# Design review: a minibinder against a YebC-like protein

The target is a YebC-like protein from leotiomyceta, possibly a single domain of it.

Target sequence: MKVYGADPNNNSRLAAILATAKKAGFPKASMEAAVARGQGRSATGAALENLTLEVILPPGIGIVVDIETDNKAATLPDLRHLIKVKGGTVTPTAYLFQRKGRVAFEKDERNLGEDEVLEQAIEAGAEDVETDEDGNIVVWTDPSMISAMANSLQQGLDLKVLSSDIIWDANKDTNLALNDDTEAKSLQELVNVLRENSNVQAIYTNATQGNVSDEVWAEVDVD

Starting binder: SVQRGKKRRRELVKTLKRKTTIFLSLQAYAFTKATTSSDGDERRRMIEAMRERTPIIIELVRDIGGAIAEADRAIERARARARQ

In silico complex, binder last:
Amino acid sequence: MKVYGADPNNNSRLAAILATAKKAGFPKASMEAAVARGQGRSATGAALENLTLEVILPPGIGIVVDIETDNKAATLPDLRHLIKVKGGTVTPTAYLFQRKGRVAFEKDERNLGEDEVLEQAIEAGAEDVETDEDGNIVVWTDPSMISAMANSLQQGLDLKVLSSDIIWDANKDTNLALNDDTEAKSLQELVNVLRENSNVQAIYTNATQGNVSDEVWAEVDVD
Amino acid sequence: SVQRGKKRRRELVKTLKRKTTIFLSLQAYAFTKATTSSDGDERRRMIEAMRERTPIIIELVRDIGGAIAEADRAIERARARARQ
């Protein structure tokens, strides 16, 4: 899914908006402050922090919640309260996951597959290469190598970056297959209330579908 | 899938919010200068910049709004498939 290039006209339109400001003599600092506000950063010096809440939900579902906030004193108590109300417990779960860099590249006219990309990706430090449901190439790498990976494949193979993220990838040997729809609905309820907080950036889980109906599982909105 | 469609929809909303926020910040700066600057040429430039940006943001909002509607339809199709 495109984050950077979702619509080429939209990217050029943002550039045009910024160009009107430069042409009119807007100070560089004012333009930078506007861009920072658009990215959710404070222009007044309050630091945006990346935080993680680790959660267990019955019957042992591991959850990691990525948070971005300039006011953790308000954000963390609110989220901890929501977790408790929905039956979760804030307790370490990071050991169930690995932090990974994920760089997705848009499928193009050349229709390059995993094999065509693999050699250059490995040379740039890729740990794995795969294809998603839409035919996009996904490269997994160390979190510190995300920018280098994106640049290498963009420059070397003329691939367009769809997204680049640091994610919590669940360890397969400790995945928890859910027993029934009730467990999935409990997870769904917690996920939904957490996503109502705009500071929540992503929610990861080691839960897998198991015996949950397709209809219910489809609504469990995890990353 | 429903999950993929919902993620796509969230990314579109985030993009719309980010670009709208940038636009509004620039308009606020221009408005302040247009109403307080002692330099008449600066006031005129700021008013013109506000006008020039307006049609650009309108088209952007329309396009992203359309993409959100498409994502909503894709989510509904995925839900229907999951019921089978």
């Amino acid at each position: 899914m495109k984050v950077y290039g979702a619509d080429p006209n939209n990217n050029s339109r943002l550039a045009a908006i910024l160009a009107t400001a430069k042409k009119a003599g807007f100070p560089k600092a004012s333009m930078e402050a506007a861009v920072a506000r658009g990215q959710g950063r404070s222009a007044t010096g309050a630091a945006l922090e990346n935080l993680t809440l680790e959660v267990i939900l019955p019957p042992g579902i591991g959850i990691v919640v990525d948070i971005e906030t300039d006011n953790k004193a308000a954000t963390l108590p609110d989220l901890r309260h929501l977790i408790k109300v929905k039956g979760g417990t804030v307790t370490p779960t990071a050991y169930l996951f690995q932090r990974k860099g994920r760089v997705a590249f848009e499928k193009d006219e050349r229709n390059l597959g995993e094999d065509e990309v693999l050699e250059q990706a490995i040379e740039a430090g890729a740990e794995d290469v795969e294809t998603d449901e839409d035919g996009n190439i996904v490269v997994w790498t160390d979190p510190s190598m995300i920018s280098a990976m994106a640049n290498s494949l963009q420059q070397g193979l003329d691939l367009k970056v769809l997204s680049s993220d640091i994610i919590w990838d669940a360890n397969k040997d400790t995945n928890l297959a859910l027993n029934d729809d009730t467990e999935a609905k409990s997870l769904q309820e917690l996920v939904n209330v957490l996503r109502e907080n705009s500071n929540v950036q992503a929610i990861y889980t080691n839960a897998t579908q198991g015996n949950v109906s397709d209809e219910v599982w489809a609504e469990v909105d995890v990353d | 899938s429903v999950q993929r469609g919902k993620k796509r929809r969230r990314e579109l909303v985030k993009t719309l919010k980010r670009k709208t926020t940038i636009f509004l910040s620039l308009q606020a700066y221009a408005f302040t200068k247009a109403t307080t600057s002692s330099d008449g040429d600066e006031r005129r430039r700021m008013i013109e910049a506000m006008r020039e940006r307006t049609p650009i943001i309108i088209e952007l909002v329309r396009d992203i709004g359309g993409a959100i509607a498409e994502a909503d339809r894709a989510i509904e199709r995925a839900r229907a498939r999951a019921r089978q």

All structures and effects on binding described here are computational predictions, not measurements.

## 1. R10K and D63N

This variant's affinity is estimated to be far lower than that of the starting design. Binder Arg10, on helix 1, originally forms salt bridges with target Asp221 and Asp223, while binder Asp63, on helix 2, pairs with target Arg13. The variant cannot be placed reliably on the target. Losing either arginine's broad charged group or aspartate's negative charge could be responsible, and neither swap is kept.

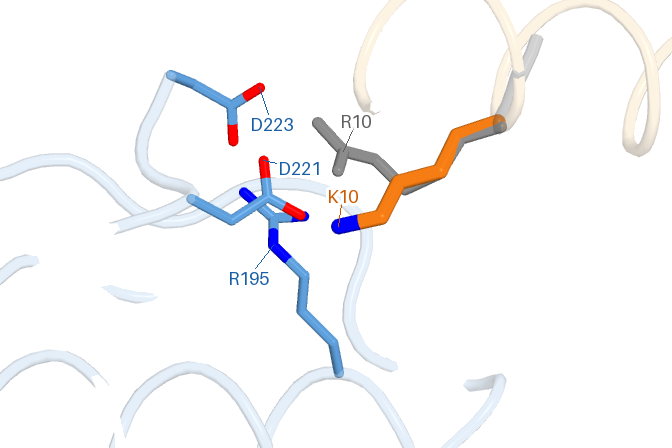
R10K laid onto the earlier pose, with the old side chain gray, the new one orange, and target Arg195, Asp221 and Asp223 blue. The close-ups each come from a single predicted structure, whose polar contacts are dashed; the description keeps to bonds found in a majority of the models.

## 2. V2I and I56L

With V2I and I56L, the complex is expected to be less stable. In the starting binder, Val2 rests on target Ala218, and Ile56 lies against target Arg13, Ala16 and Ile17. Both swaps preserve hydrophobic character, yet the binding mode becomes uncertain. Shape may matter at one or both sites, and the starting design stays.

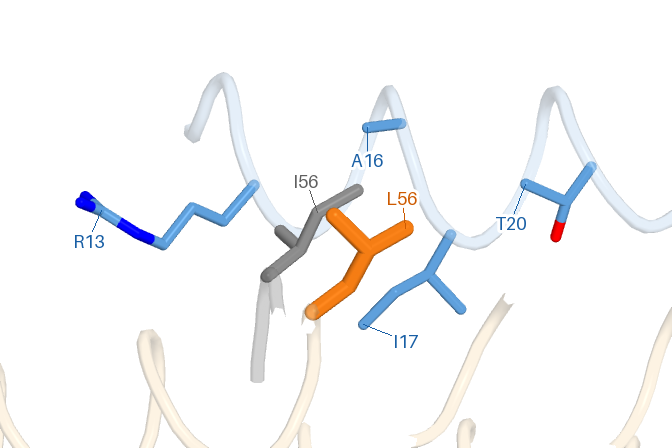
I56L beside target Arg13, Ala16, Ile17 and Thr20.

## 3. T21M

T21M is likely neutral for binding. On helix 1, binder Thr21 touches target Arg37 and Gly38, whereas methionine touches only Arg37. Elsewhere, binder Ile57 gains contact with target Ile17, and binder Leu60 with target Asn10. These changes may cancel out, and the swap is not kept.

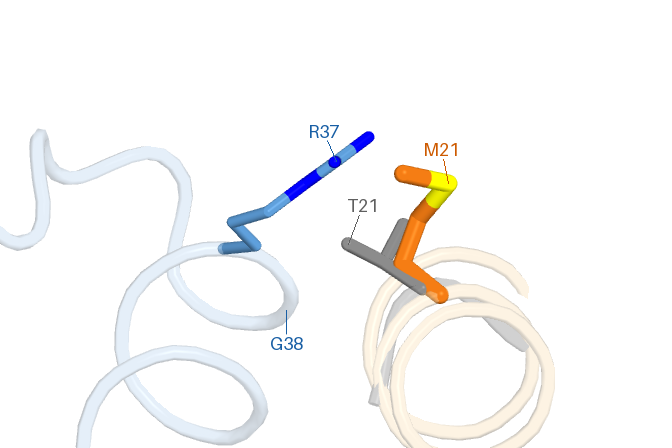
T21M beside target Arg37 and Gly38.

## 4. R10Y

Modeling suggests that R10Y greatly loosens binding, and no dependable placement emerges. Tyrosine cannot replace the salt bridges from binder Arg10 to target Asp221 and Asp223. Those attractions appear to outweigh any repulsion from nearby target Arg195, so arginine stays.

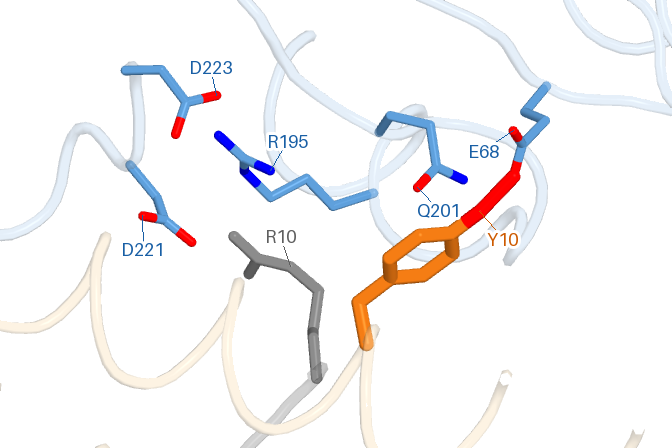
R10Y among target Glu68, Arg195, Gln201, Asp221 and Asp223.

## 5. V2E

When V2E enters the starting design, predicted binding declines sharply. Binder Val2 makes a small nonpolar contact with target Ala218, while the variant's contacts are too uncertain to read. A carboxylate is plausibly a poor match for an alanine within an acidic stretch of the target. The swap is dropped.

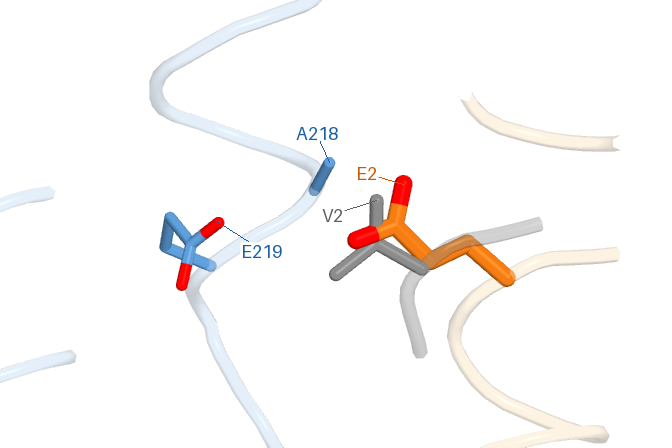
V2E beside target Ala218 and Glu219.

## 6. Q3R and A82L

For Q3R with A82L, the prediction is better binding. Binder Arg3 keeps glutamine's hydrogen bonds to the backbone of target Trp217 and Val220, though not its packing against Val220. Near the end of helix 2, binder Leu82 reaches target Asp214 and Glu215, where alanine meets only Asp214. Binder Lys6 also gains a hydrogen bond to the backbone of target Glu219.

Added positive charge near acidic residues and broader packing could each contribute. This variant becomes the best design so far.

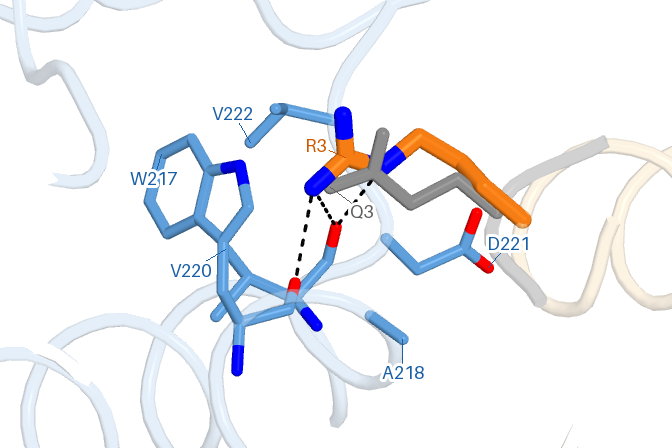
Q3R beside target Trp217, Ala218, Val220, Asp221 and Val222.

## 7. R10E

The R10E variant's affinity is estimated to be far below that of the best design so far. The swap removes the salt bridge from binder Arg10 to target Asp221 and leaves no trustworthy binding mode. Glutamate might in principle pair with target Arg195, but the neighboring aspartates probably dominate this site. Arginine is retained.

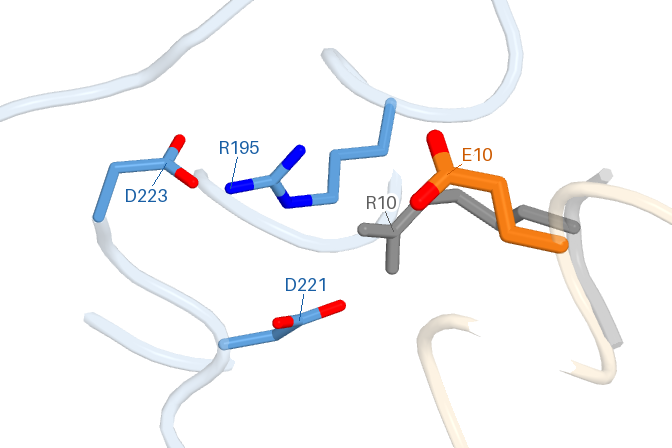
R10E beside target Arg195, Asp221 and Asp223.

## 8. M46W, D63Q and L82H

If the binder acquires these swaps, the complex is expected to be much less stable. Beforehand, binder Met46 lies against target Phe26, Asp63 pairs with target Arg13, and Leu82 covers target Asp214 and Glu215. The new contacts cannot be established. Tryptophan's bulk, the lost charge and altered packing at the end of helix 2 are all possible causes, and none of the swaps is kept.

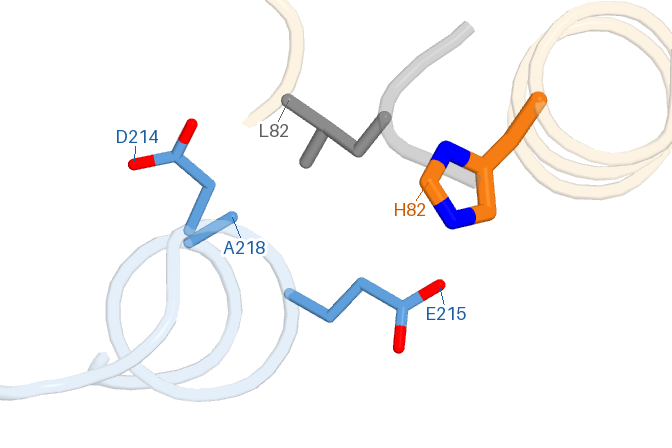
L82H laid onto the earlier pose, beside target Asp214, Glu215 and Ala218.

## 9. T35V

T35V is predicted to be neutral for binding. Neither threonine nor the similarly sized valine makes a lasting target contact from this helix 1 position, which probably explains the indifference. Threonine stays.

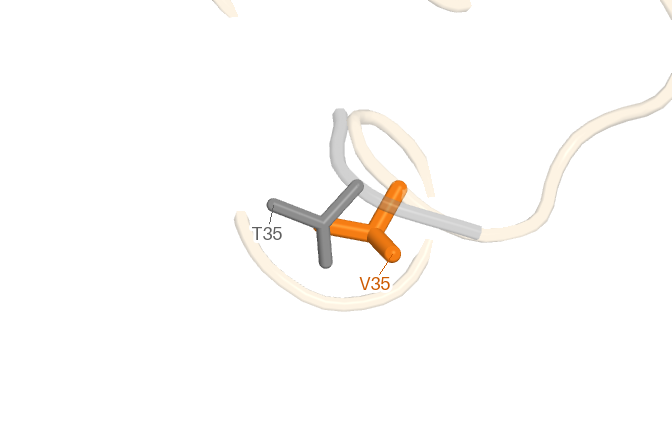
T35V, with no target residue close enough to be drawn.

## 10. L60P

The modeled complex suggests that L60P loosens binding. Binder Leu60 rests against target Arg13, but proline has no consistent partner, and the binder shifts. Its Arg10 regains a salt bridge with target Asp223, while its Lys6, Lys19 and Ile22 lose interactions with target Glu219, Leu14 and Ala34, respectively. Proline lacks a backbone hydrogen bond donor and may distort helix 2. The swap is dropped.

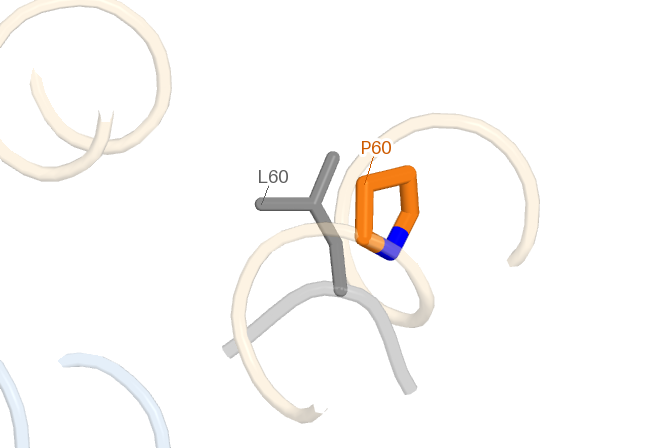
L60P with the old binder laid onto the new pose and no target residue near enough to be drawn.

## 11. K19D, T21M and I56S

When these swaps are introduced, predicted binding holds steady. Binder Lys19 hydrogen bonds to the backbone of target Asn10 and touches Leu14, whereas aspartate bonds to target Asn11. Binder Met21 preserves contact with target Arg37 and Gly38. Binder Ser56 only grazes target Ile17, giving up most of isoleucine's packing.

Either these positions are tolerant or the effects offset one another. The variant is not carried forward.

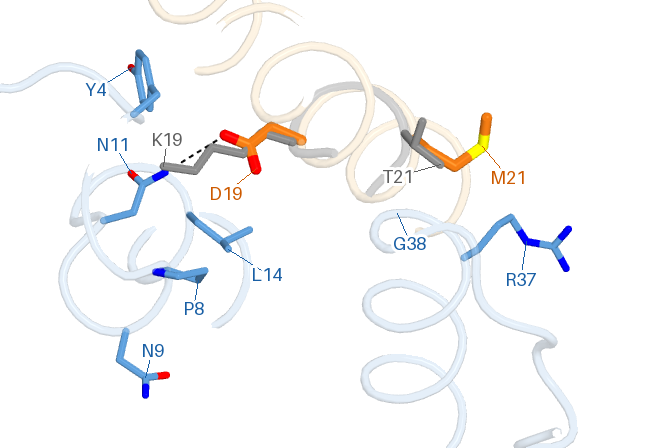
K19D and T21M with nearby target residues including Asn11, Leu14, Arg37 and Gly38.

## 12. S25D, R53M and D63E

In short, these swaps are predicted to improve binding. Binder Asp25 keeps serine's contact with target Ala34 and adds packing and a salt bridge with target Arg37. Binder Met53 lies on target Ile17 and Thr20 as arginine does, without the hydrogen bond to Thr20. Binder Glu63 keeps the salt bridge to target Arg13 and also lies against it, although binder Glu59 loses its own bridge to that residue.

Acids facing arginines and a nonpolar chain facing isoleucine are plausible gains, but their shares cannot be separated. All three enter the best design so far.

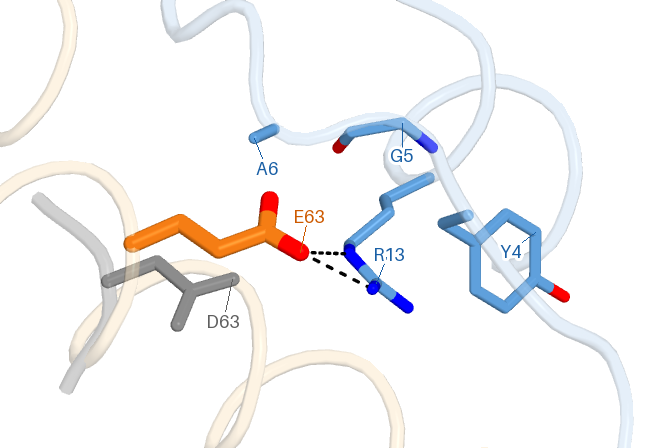
D63E beside target Tyr4, Gly5, Ala6 and Arg13.

## 13. R3Q

The R3Q variant's affinity is estimated to be lower than that of the best design so far. Both side chains hydrogen bond to the backbone of target Trp217 and Val220 and here touch Val220, but only arginine also packs against Trp217. This reversal isolates binder position 3 and suggests that arginine's reach or charge helps. Arg3 stays.

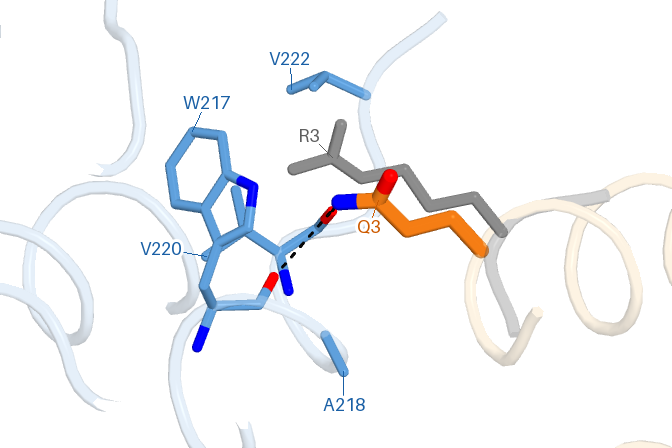
R3Q beside target Trp217, Ala218, Val220 and Val222.

## 14. R4L, R18P and R45E

With these swaps, the complex is expected to be less stable. Binder Leu4 touches target Asp134 but loses arginine's salt bridges to Glu133 and Asp134. Binder Pro18 still meets target Gly38 and Gln39, though it may strain helix 1. Binder Glu45 only brushes target Ala24, where arginine donates a hydrogen bond to the backbone. Any of these changes could contribute, and none is kept.

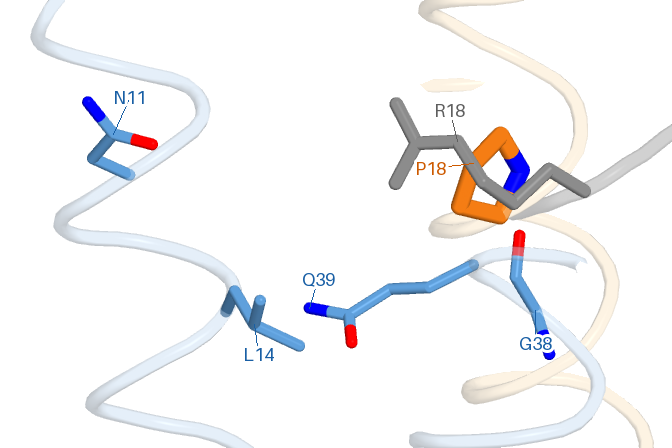
R18P beside target Asn11, Leu14, Gly38 and Gln39.

## 15. I57Y

I57Y is predicted to benefit binding. On helix 2, binder Ile57 sits against target Ile17, whereas tyrosine makes only glancing contact with it. The contacts do not explain the gain. The swap is kept.

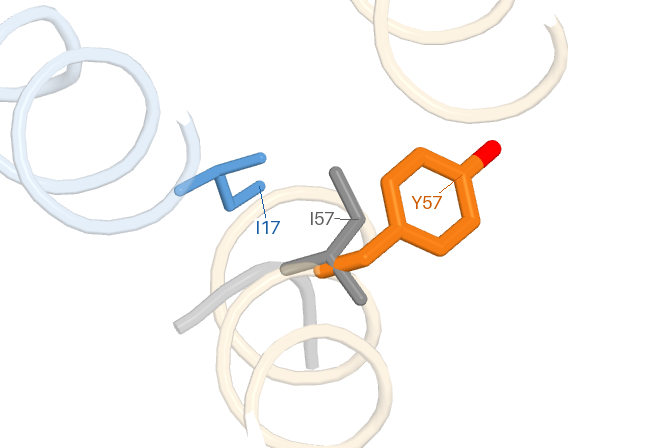
I57Y beside target Ile17.

## The resulting design

The best design overall is variant 15, carrying Q3R, S25D, R53M, I57Y, D63E and A82L. It is predicted to bind far better than the starting design, and its interface is modeled with confidence.

Final binder: SVRRGKKRRRELVKTLKRKTTIFLDLQAYAFTKATTSSDGDERRRMIEAMREMTPIYIELVREIGGAIAEADRAIERARARLRQ

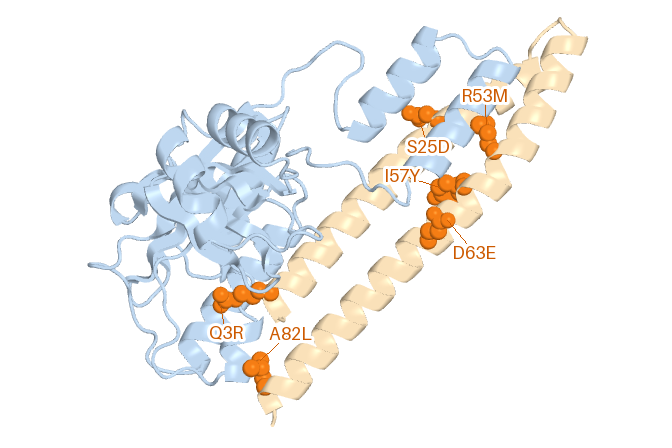
The whole final complex, with the target pale blue, the binder pale orange and side chains that differ from the start as orange spheres.

## What this target wants from a binder

The predictions favor a positively charged start to helix 1, facing the target's acidic residues. Single swaps support binder Arg10, opposite target Asp221, and binder Arg3, against target Trp217. Binder Arg4 pairs with target Asp132, Glu133 and Asp134, and binder Lys6 with target Glu219, though neither is tested alone. Valine is preferred over glutamate at binder position 2.

Further along, binder Ile22, Leu26, Tyr29 and Met46 cover a nonpolar surface that includes target Leu14, Phe26, Met31 and Ala34. The case for hydrophobic side chains there rests mainly on modeled contacts. Grouped swaps favor acids at binder positions 25 and 63, facing target Arg37 and Arg13, along with methionine at 53 and leucine at 82. Tyrosine at binder position 57 is favored on its own, for unclear reasons.

The predictions argue against replacing binder Arg10 or placing an acid at position 2. They also disfavor proline within the binder's helices, most clearly at position 60. Removing the negative charge at binder position 63 looks risky, although that evidence comes only from combined swaps.